An arginine stands on a helix of this target, a copper chaperone from Acetobacteraceae, with a positive charge among acidic neighbours. Both chains of the binder, an antibody Fv, meet around it.

Target sequence: MIRFHIPNMTCGGCAKGVAATIRDADPQAEAQVDLEKREVTVERASLDAVALAEHLLRDGWHAERLGG

Starting design: VH: QVQLVQSGAEVKKPGASVKVSCKASGYTFTYYGINWMRQAPGQGLEWMGWIQPFNGDTKYADKFQGRVTFTLDTSISTAYMELSRLRSDDTAVYYCARQLGLSRTLDYWGQGTLVTVSS VL: DVVMTQSPLSLPVTLGQPASISCRSSQSLLHEYGFNVLHWYLQKPGQSPQLLIYKASNRFSGVPDRFSGSGSGTDFTLKISRVEAEDVGVYYCMQGGQTPLTFGQGTKLEIK

Here is the predicted structure of the unmutated complex.
Amino acid sequence: MIRFHIPNMTCGGCAKGVAATIRDADPQAEAQVDLEKREVTVERASLDAVALAEHLLRDGWHAERLGG
Amino acid sequence: QVQLVQSGAEVKKPGASVKVSCKASGYTFTYYGINWMRQAPGQGLEWMGWIQPFNGDTKYADKFQGRVTFTLDTSISTAYMELSRLRSDDTAVYYCARQLGLSRTLDYWGQGTLVTVSS
Amino acid sequence: DVVMTQSPLSLPVTLGQPASISCRSSQSLLHEYGFNVLHWYLQKPGQSPQLLIYKASNRFSGVPDRFSGSGSGTDFTLKISRVEAEDVGVYYCMQGGQTPLTFGQGTKLEIK
Repeated sequence: MIRFHIPNMTCGGCAKGVAATIRDADPQAEAQVDLEKREVTVERASLDAVALAEHLLRDGWHAERLGG
Repeated sequence: QVQLVQSGAEVKKPGASVKVSCKASGYTFTYYGINWMRQAPGQGLEWMGWIQPFNGDTKYADKFQGRVTFTLDTSISTAYMELSRLRSDDTAVYYCARQLGLSRTLDYWGQGTLVTVSS
Repeated sequence: DVVMTQSPLSLPVTLGQPASISCRSSQSLLHEYGFNVLHWYLQKPGQSPQLLIYKASNRFSGVPDRFSGSGSGTDFTLKISRVEAEDVGVYYCMQGGQTPLTFGQGTKLEIK
């Protein structure tokens, strides 16, 4: 599983946007958002963390990988 | 360094088919969509469709549906576009480009492949 | 299909002067998640297109800061604050919001 902190994910609409970016890039992955911590956990990812972060960044999400 | 390198120019007769290759390097091929565009001489850019190398899913523009096929060889990080039943108005430079994000940003493009269709 | 309309189609500019290119879409390009799915490309003579601006206003890596993009919804603008000789080519806007992906007709920038 891959985890990100996303400082600009500040609302429910942002959380939906983050999940949509991940689902579009990696259709088999599951994104679970913790809006209070501004974190997303990506399970069953086919993409690695670098690629997921690049997709998130292109859509405007400043994803910082969290350690395991 | 992200690179998309396309096969060389082709000269074809009407009714033939052409297969253009697009070899990716500098990134993990299956993580990003590949789009195909073309540009007729003196004209603008036209989207032909898209393939997702992760799972092989395709989308073709209606104009090309039934004449174009996108395929992959993931073992050599290569996408292919085959256009059949060529006509003179298929003369164009054909491009592949890498897709990124929901906004479908086409961030890196191949160098283009000129296909000339003449009798 | 989303129709993209650029103006002007021909843009002669004196070296060192500003340039401005307009792009209008037939439908709003504002995505439900709050970004505009509008991108700008430059095709230099004899080359393939290269990304300049993505999502209306974000400069792609390596693009000089004299390039800027603005706009929202249906109206977008690319500006070059000081045109340099290397900026010659054809500029395209593109929408990425729905298939088929569609491009403007292009704006040919030339030094006069």

All structures and binding effects here come from a computer model and are not measured. Numbering runs sequentially along each chain and follows no antibody scheme.

That arginine is target R58, which lines the site together with target E54, H55 and D59. In the starting design, heavy-chain D107 forms a salt bridge with target R58, and heavy-chain R98 forms another with target E54. Between them, the backbone of CDR-H3 hydrogen-bonds to target H55 and D59. CDR-H1 lies along the same helix, CDR-H2 meets the target loops around P27 and S46, and CDR-L1 rests on a second helix at target K16, G17 and A20. Each trial makes one substitution in the best design so far, called the current lead.

Trial 1 is heavy-chain L100->I, which, relative to the starting design, strengthens the predicted association with the target. In CDR-H3, both side chains lie against target E54, H55 and R58. Isoleucine branches closer to the backbone and may suit the shape of the loop better. The contacts alone do not explain the gain, since some are lost elsewhere, including the backbone hydrogen bond from heavy-chain G101 to target H55. This variant becomes the current lead.

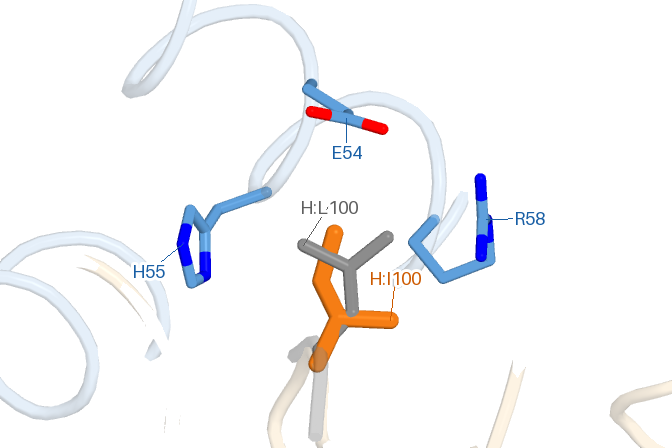
Heavy-chain L100->I, with the old side chain in gray, the new one in orange, and target E54, H55 and R58 in blue. Throughout, dashed lines are the polar contacts of just the one model drawn; the text follows the consensus of the predictions, so the two can differ.

In trial 2, owing to heavy-chain Y31->R, the complex is predicted to weaken sharply. This CDR-H1 tyrosine rests on target L47 and A51 while its backbone hydrogen-bonds to target H55. With arginine, no reliable bound arrangement emerges. A charged group is probably a poor partner for those nonpolar side chains, and the tyrosine stays.

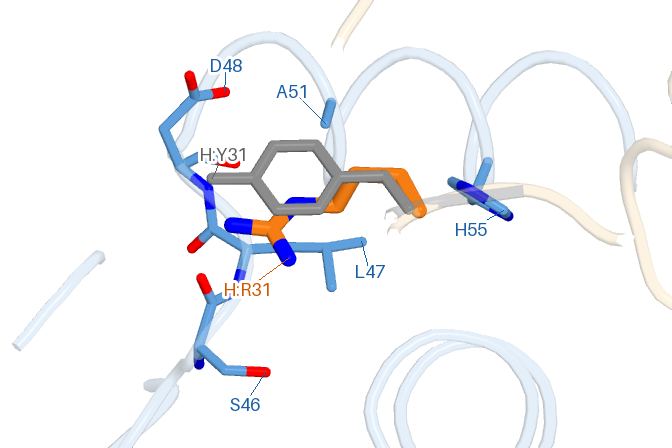
Heavy-chain Y31->R, laid onto the earlier design's pose, near target L47, D48, A51 and H55.

In the heavy-chain I100->E variant of trial 3, predicted recognition of the target is far poorer than in the current lead. Isoleucine touches target E54, H55 and R58, whereas the glutamate variant cannot be placed with confidence. Target R58 might look like an inviting partner for an acid, but repulsion from target E54 and the cost of stripping water from a charge may outweigh that attraction. Isoleucine is retained.

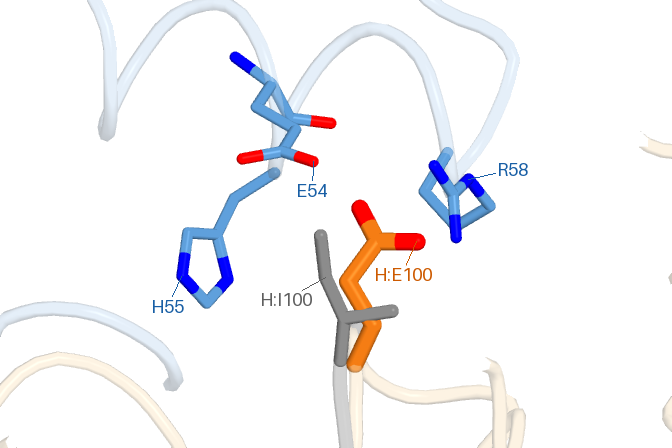
Heavy-chain I100->E, laid onto the earlier design's pose, beside target E54, H55 and R58.

Trial 4, heavy-chain Q52->R, greatly strengthens the modelled association relative to the current lead. The glutamine, in CDR-H2, has no consistent contact with the target. The longer arginine hydrogen-bonds to the backbone of target D24 and leans against target P27. Backbone carbonyls near the end of a helix often have room for another hydrogen bond, so a long donor plausibly gains a foothold here. The arginine is carried forward.

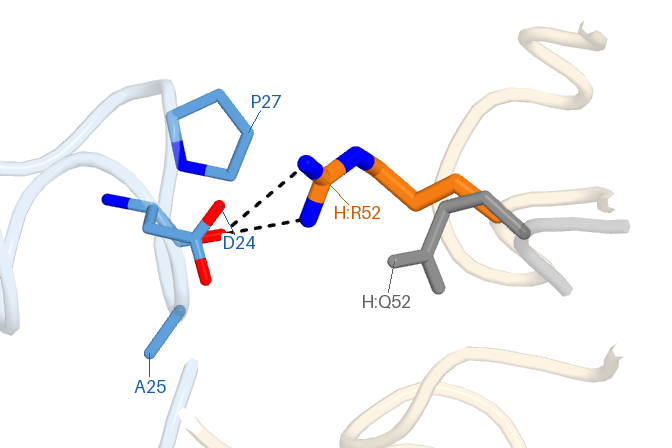
Heavy-chain Q52->R with target D24, A25 and P27.

Owing to heavy-chain S103->H in trial 5, the computed complex weakens considerably. The CDR-H3 serine only grazes target D59, while histidine presses against it and makes a backbone hydrogen bond to it. These added contacts do not account for the loss, though a bulky ring may be hard for the loop to accommodate. Serine stays.

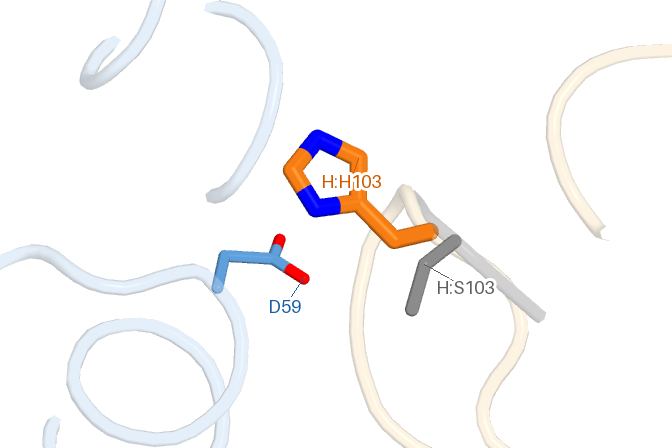
Heavy-chain S103->H beside target D59.

In trial 6, the heavy-chain I100->V variant is predicted to recognize the target better than the current lead does. Valine, one carbon smaller, still meets target E54, H55 and R58. Around it, heavy-chain G101 and S103 gain backbone hydrogen bonds to target H55 and D59, respectively, and heavy-chain Y32 reaches target A51. In exchange, heavy-chain L102 gives up packing against target T21 and D59, and heavy-chain F54 leaves target Q28. The smaller side chain may let the loop settle into a better hydrogen-bonding position. Valine joins the current lead.

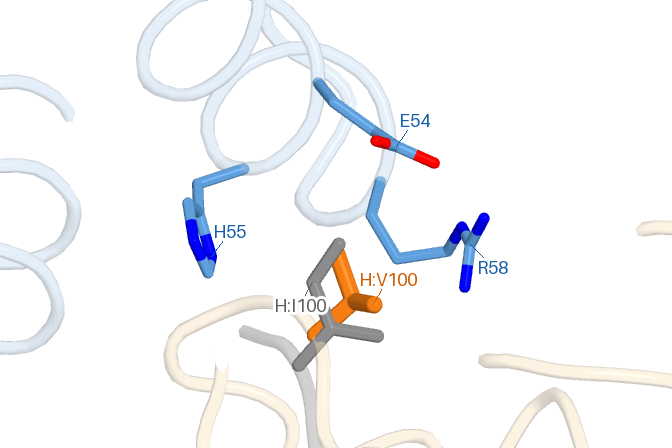
Heavy-chain I100->V with target E54, H55 and R58.

Relative to the current lead, heavy-chain G101->L in trial 7 severely weakens the predicted association. The glycine's backbone hydrogen-bonds to target H55, and the leucine variant has no dependable placement. Lacking a side chain, glycine can approach a surface closely and adopt unusual backbone angles, either of which CDR-H3 may need here. The substitution is dropped.

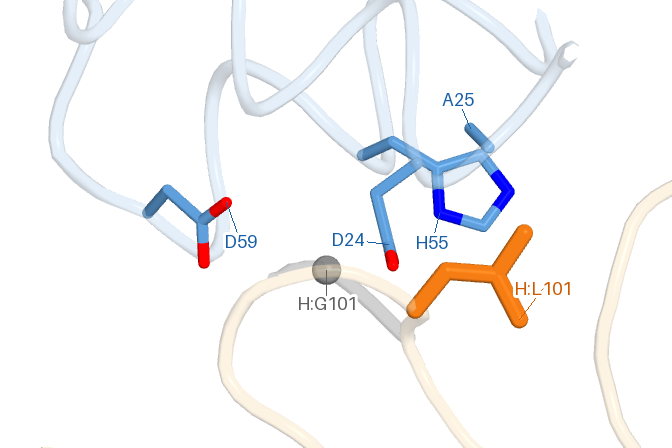
Heavy-chain G101->L, laid onto the earlier design's pose, among target D24, A25, H55 and D59.

In trial 8, owing to heavy-chain Y32->G, the modelled complex becomes much weaker. This CDR-H1 tyrosine lies across target A51, E54 and H55 and hydrogen-bonds to E54. Glycine has no side chain to do either job and may also loosen the loop, although the variant's position on the target is too uncertain to interpret. Tyrosine is kept.

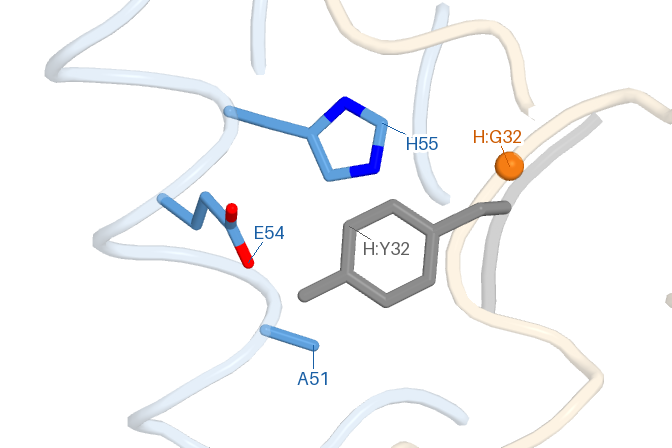
Heavy-chain Y32->G with target A51, E54 and H55.

In the heavy-chain L102->F variant of trial 9, computed recognition is far poorer than in the current lead. The CDR-H3 leucine fits against target A20 and D24. Phenylalanine keeps the contact with target D24 and the backbone hydrogen bond to target D59, but loses target A20. Both side chains are hydrophobic, so the likely difficulty is the shape of the broad, rigid ring. Leucine remains.

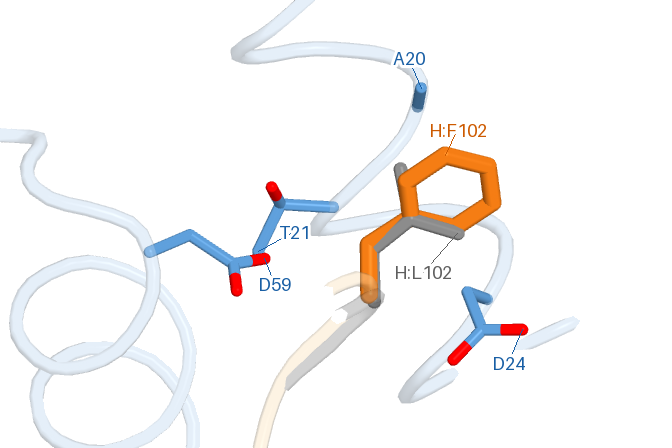
Heavy-chain L102->F with target A20, T21, D24 and D59.

Trial 10, heavy-chain V100->L, greatly weakens the predicted association relative to the current lead. Leucine, the starting residue, touches target E54, H55 and R58 just as valine does. Among the changes nearby, heavy-chain L102 regains packing against target T21 and D59, but heavy-chain Y32 loses target A51 and heavy-chain S103 loses a hydrogen bond to target D59. This partly reverses trial 6 and suggests that the position acts through how it seats its neighbours. Valine stays.

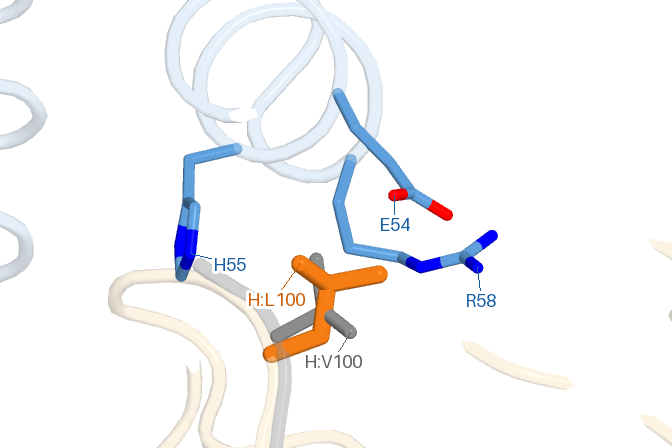
Heavy-chain V100->L beside target E54, H55 and R58.

Owing to heavy-chain Y32->Q in trial 11, the complex is expected to weaken markedly. Tyrosine covers target A51, E54 and H55, while the glutamine variant yields no trustworthy structure for comparison. Glutamine could in principle donate a hydrogen bond to target E54, so a polar group alone seems insufficient without the ring's reach and flat surface. The current lead is unchanged.

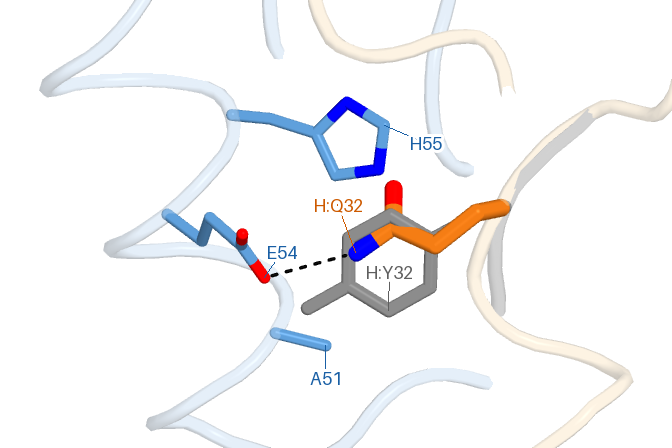
Heavy-chain Y32->Q near target A51, E54 and H55.

In trial 12, the heavy-chain N55->D variant shows poorer predicted recognition than the current lead. Neither residue at this CDR-H2 position holds a lasting contact with the target, and the new contact between heavy-chain F54 and target Q28 does not explain the decline. One possibility is that added negative charge is unwelcome near a surface carrying target D24, D26 and D48. Asparagine is retained.

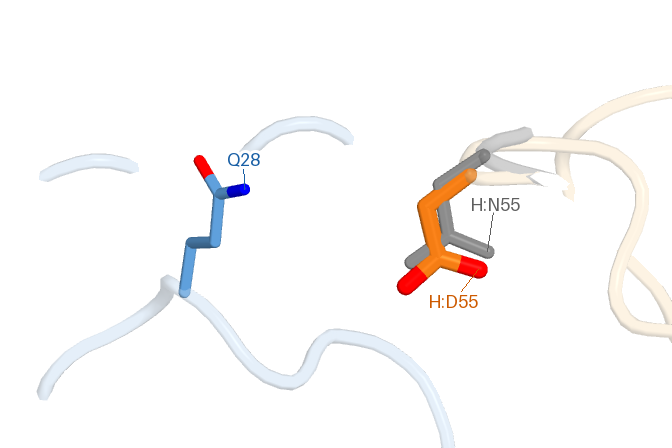
Heavy-chain N55->D with target Q28.

Relative to the current lead, light-chain Y33->A in trial 13 weakens the computed association. The CDR-L1 tyrosine lies on target K16, G17 and A20, whereas alanine merely brushes target G17 and W61. Small residues such as glycine and alanine leave a shallow patch on a helix that a ring can cover, and a methyl group probably falls short. The tyrosine stays.

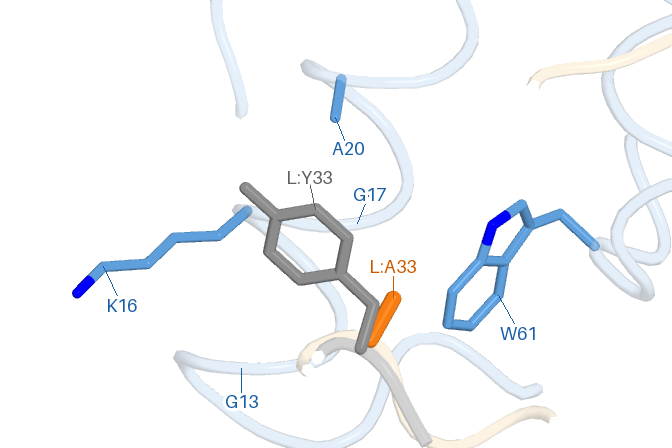
Light-chain Y33->A with target G13, K16, G17, A20 and W61.

In trial 14, owing to heavy-chain Y32->A, the predicted complex weakens greatly. Tyrosine's packing along the helix and its hydrogen bond to target E54 give way to a faint touch on target H55. Target D59 also loses a hydrogen bond from heavy-chain S103 and contact with light-chain F35, so the ring may help position the wider interface. Alanine is set aside, like glycine and glutamine before it.

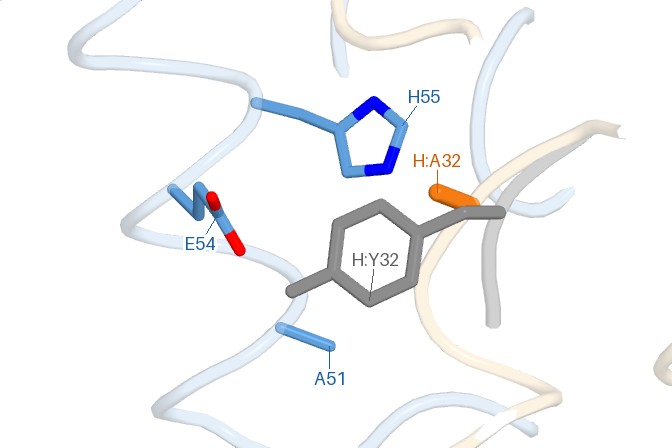
Heavy-chain Y32->A beside target A51, E54 and H55.

In the heavy-chain L102->D variant of trial 15, modelled recognition is far poorer than in the current lead. Leucine sits against target A20 and D24 with its backbone bonded to target D59, but the aspartate variant finds no convincing fit. It would presumably bring a negative charge close to both target aspartates while removing nonpolar surface. Leucine is kept.

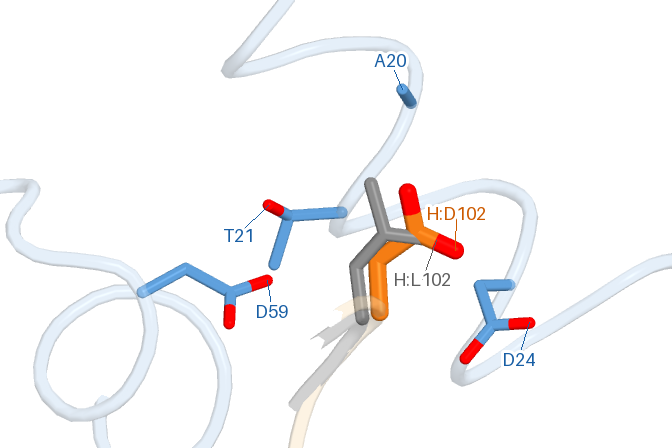
Heavy-chain L102->D among target A20, T21, D24 and D59.

Trial 16, heavy-chain G101->H, sharply weakens the expected association relative to the current lead. Glycine makes its backbone hydrogen bond to target H55, while the histidine variant's contacts cannot be assigned reliably. A polar ring and the nonpolar leucine both fare badly here, which points to limited room or backbone geometry as the constraint. Glycine remains.

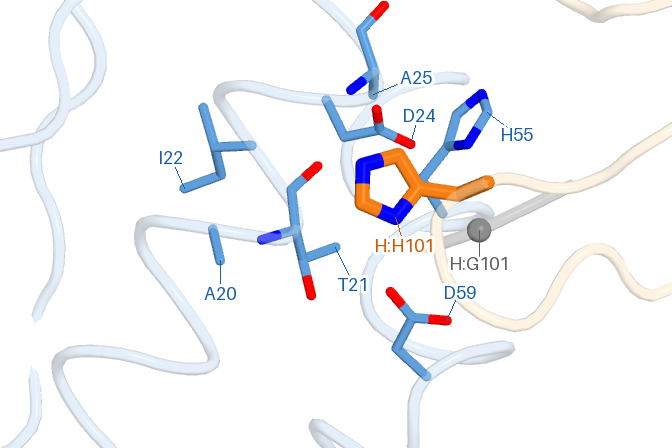
Heavy-chain G101->H with target T21, D24, A25, H55 and D59.

With heavy-chain Y31->M in trial 17, the complex is predicted to stay about as stable as before. Methionine reproduces the tyrosine's contacts with target L47, D48 and A51, and the backbone hydrogen bond to target H55 persists. Taken with the arginine result, this suggests that a sizeable uncharged side chain suffices, with or without a ring. With no clear gain, the current lead keeps tyrosine.

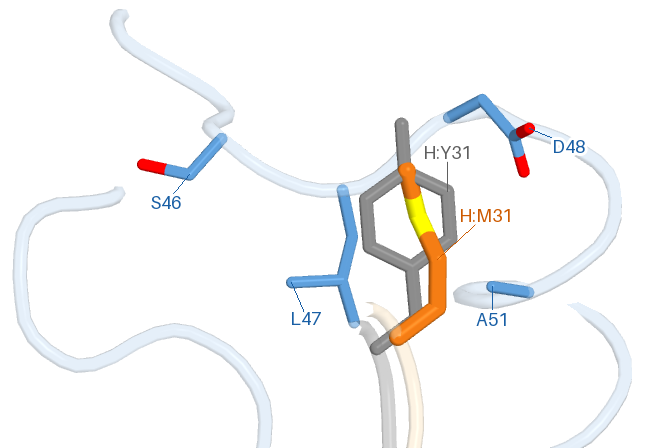
Heavy-chain Y31->M with target S46, L47, D48 and A51.

In the heavy-chain F54->L variant of trial 18, predicted recognition is improved over the current lead. The CDR-H2 phenylalanine touches only target S46, while leucine reaches both target S46 and L47. Its branched, more flexible side chain probably fits this loop better, adding a nonpolar contact between two leucines. The substitution is carried forward.

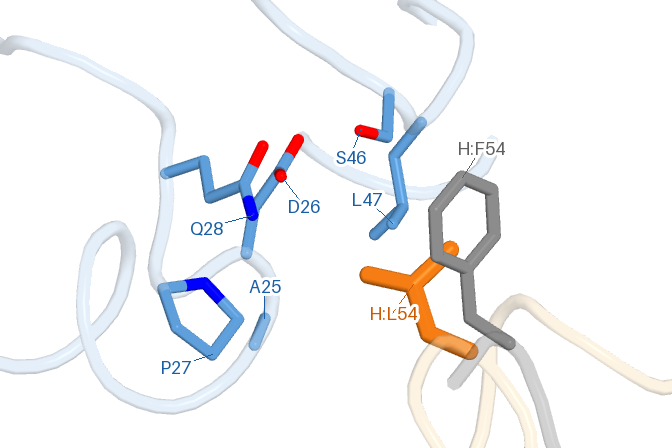
Heavy-chain F54->L with target P27, Q28, S46 and L47.

The best design overall differs from the start by heavy-chain Q52->R, F54->L and L100->V. Its predicted binding is far better than that of the starting design, and its interface is modelled with confidence.

Final design: VH: QVQLVQSGAEVKKPGASVKVSCKASGYTFTYYGINWMRQAPGQGLEWMGWIRPLNGDTKYADKFQGRVTFTLDTSISTAYMELSRLRSDDTAVYYCARQVGLSRTLDYWGQGTLVTVSS VL: DVVMTQSPLSLPVTLGQPASISCRSSQSLLHEYGFNVLHWYLQKPGQSPQLLIYKASNRFSGVPDRFSGSGSGTDFTLKISRVEAEDVGVYYCMQGGQTPLTFGQGTKLEIK

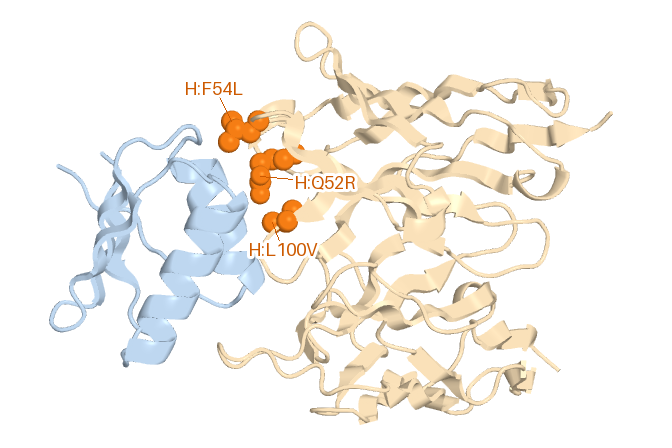
The whole final complex, with the target in pale blue, the binder in pale orange, and the side chains that differ from the start as orange spheres.

The predictions favor a binder that fits closely along target A51, E54, H55, R58 and D59. On the heavy chain, that means tyrosine at 32, a compact, beta-branched nonpolar residue at 100 (valine ahead of isoleucine, and both ahead of leucine), glycine at 101, leucine at 102 and a small serine at 103. The salt bridges from heavy-chain R98 and D107 to target E54 and R58 are present in both the starting and final designs, though no trial tests them.

Around this centre, the predictions favor arginine at heavy-chain 52 to reach the backbone of target D24, leucine at heavy-chain 54 against target S46 and L47, tyrosine or methionine at heavy-chain 31, and tyrosine at light-chain 33 over target G17 and A20. They count against arginine at heavy-chain 31, acids at heavy-chain 55, 100 or 102, added bulk at heavy-chain 101 to 103, and loss of the ring at heavy-chain 32 or light-chain 33.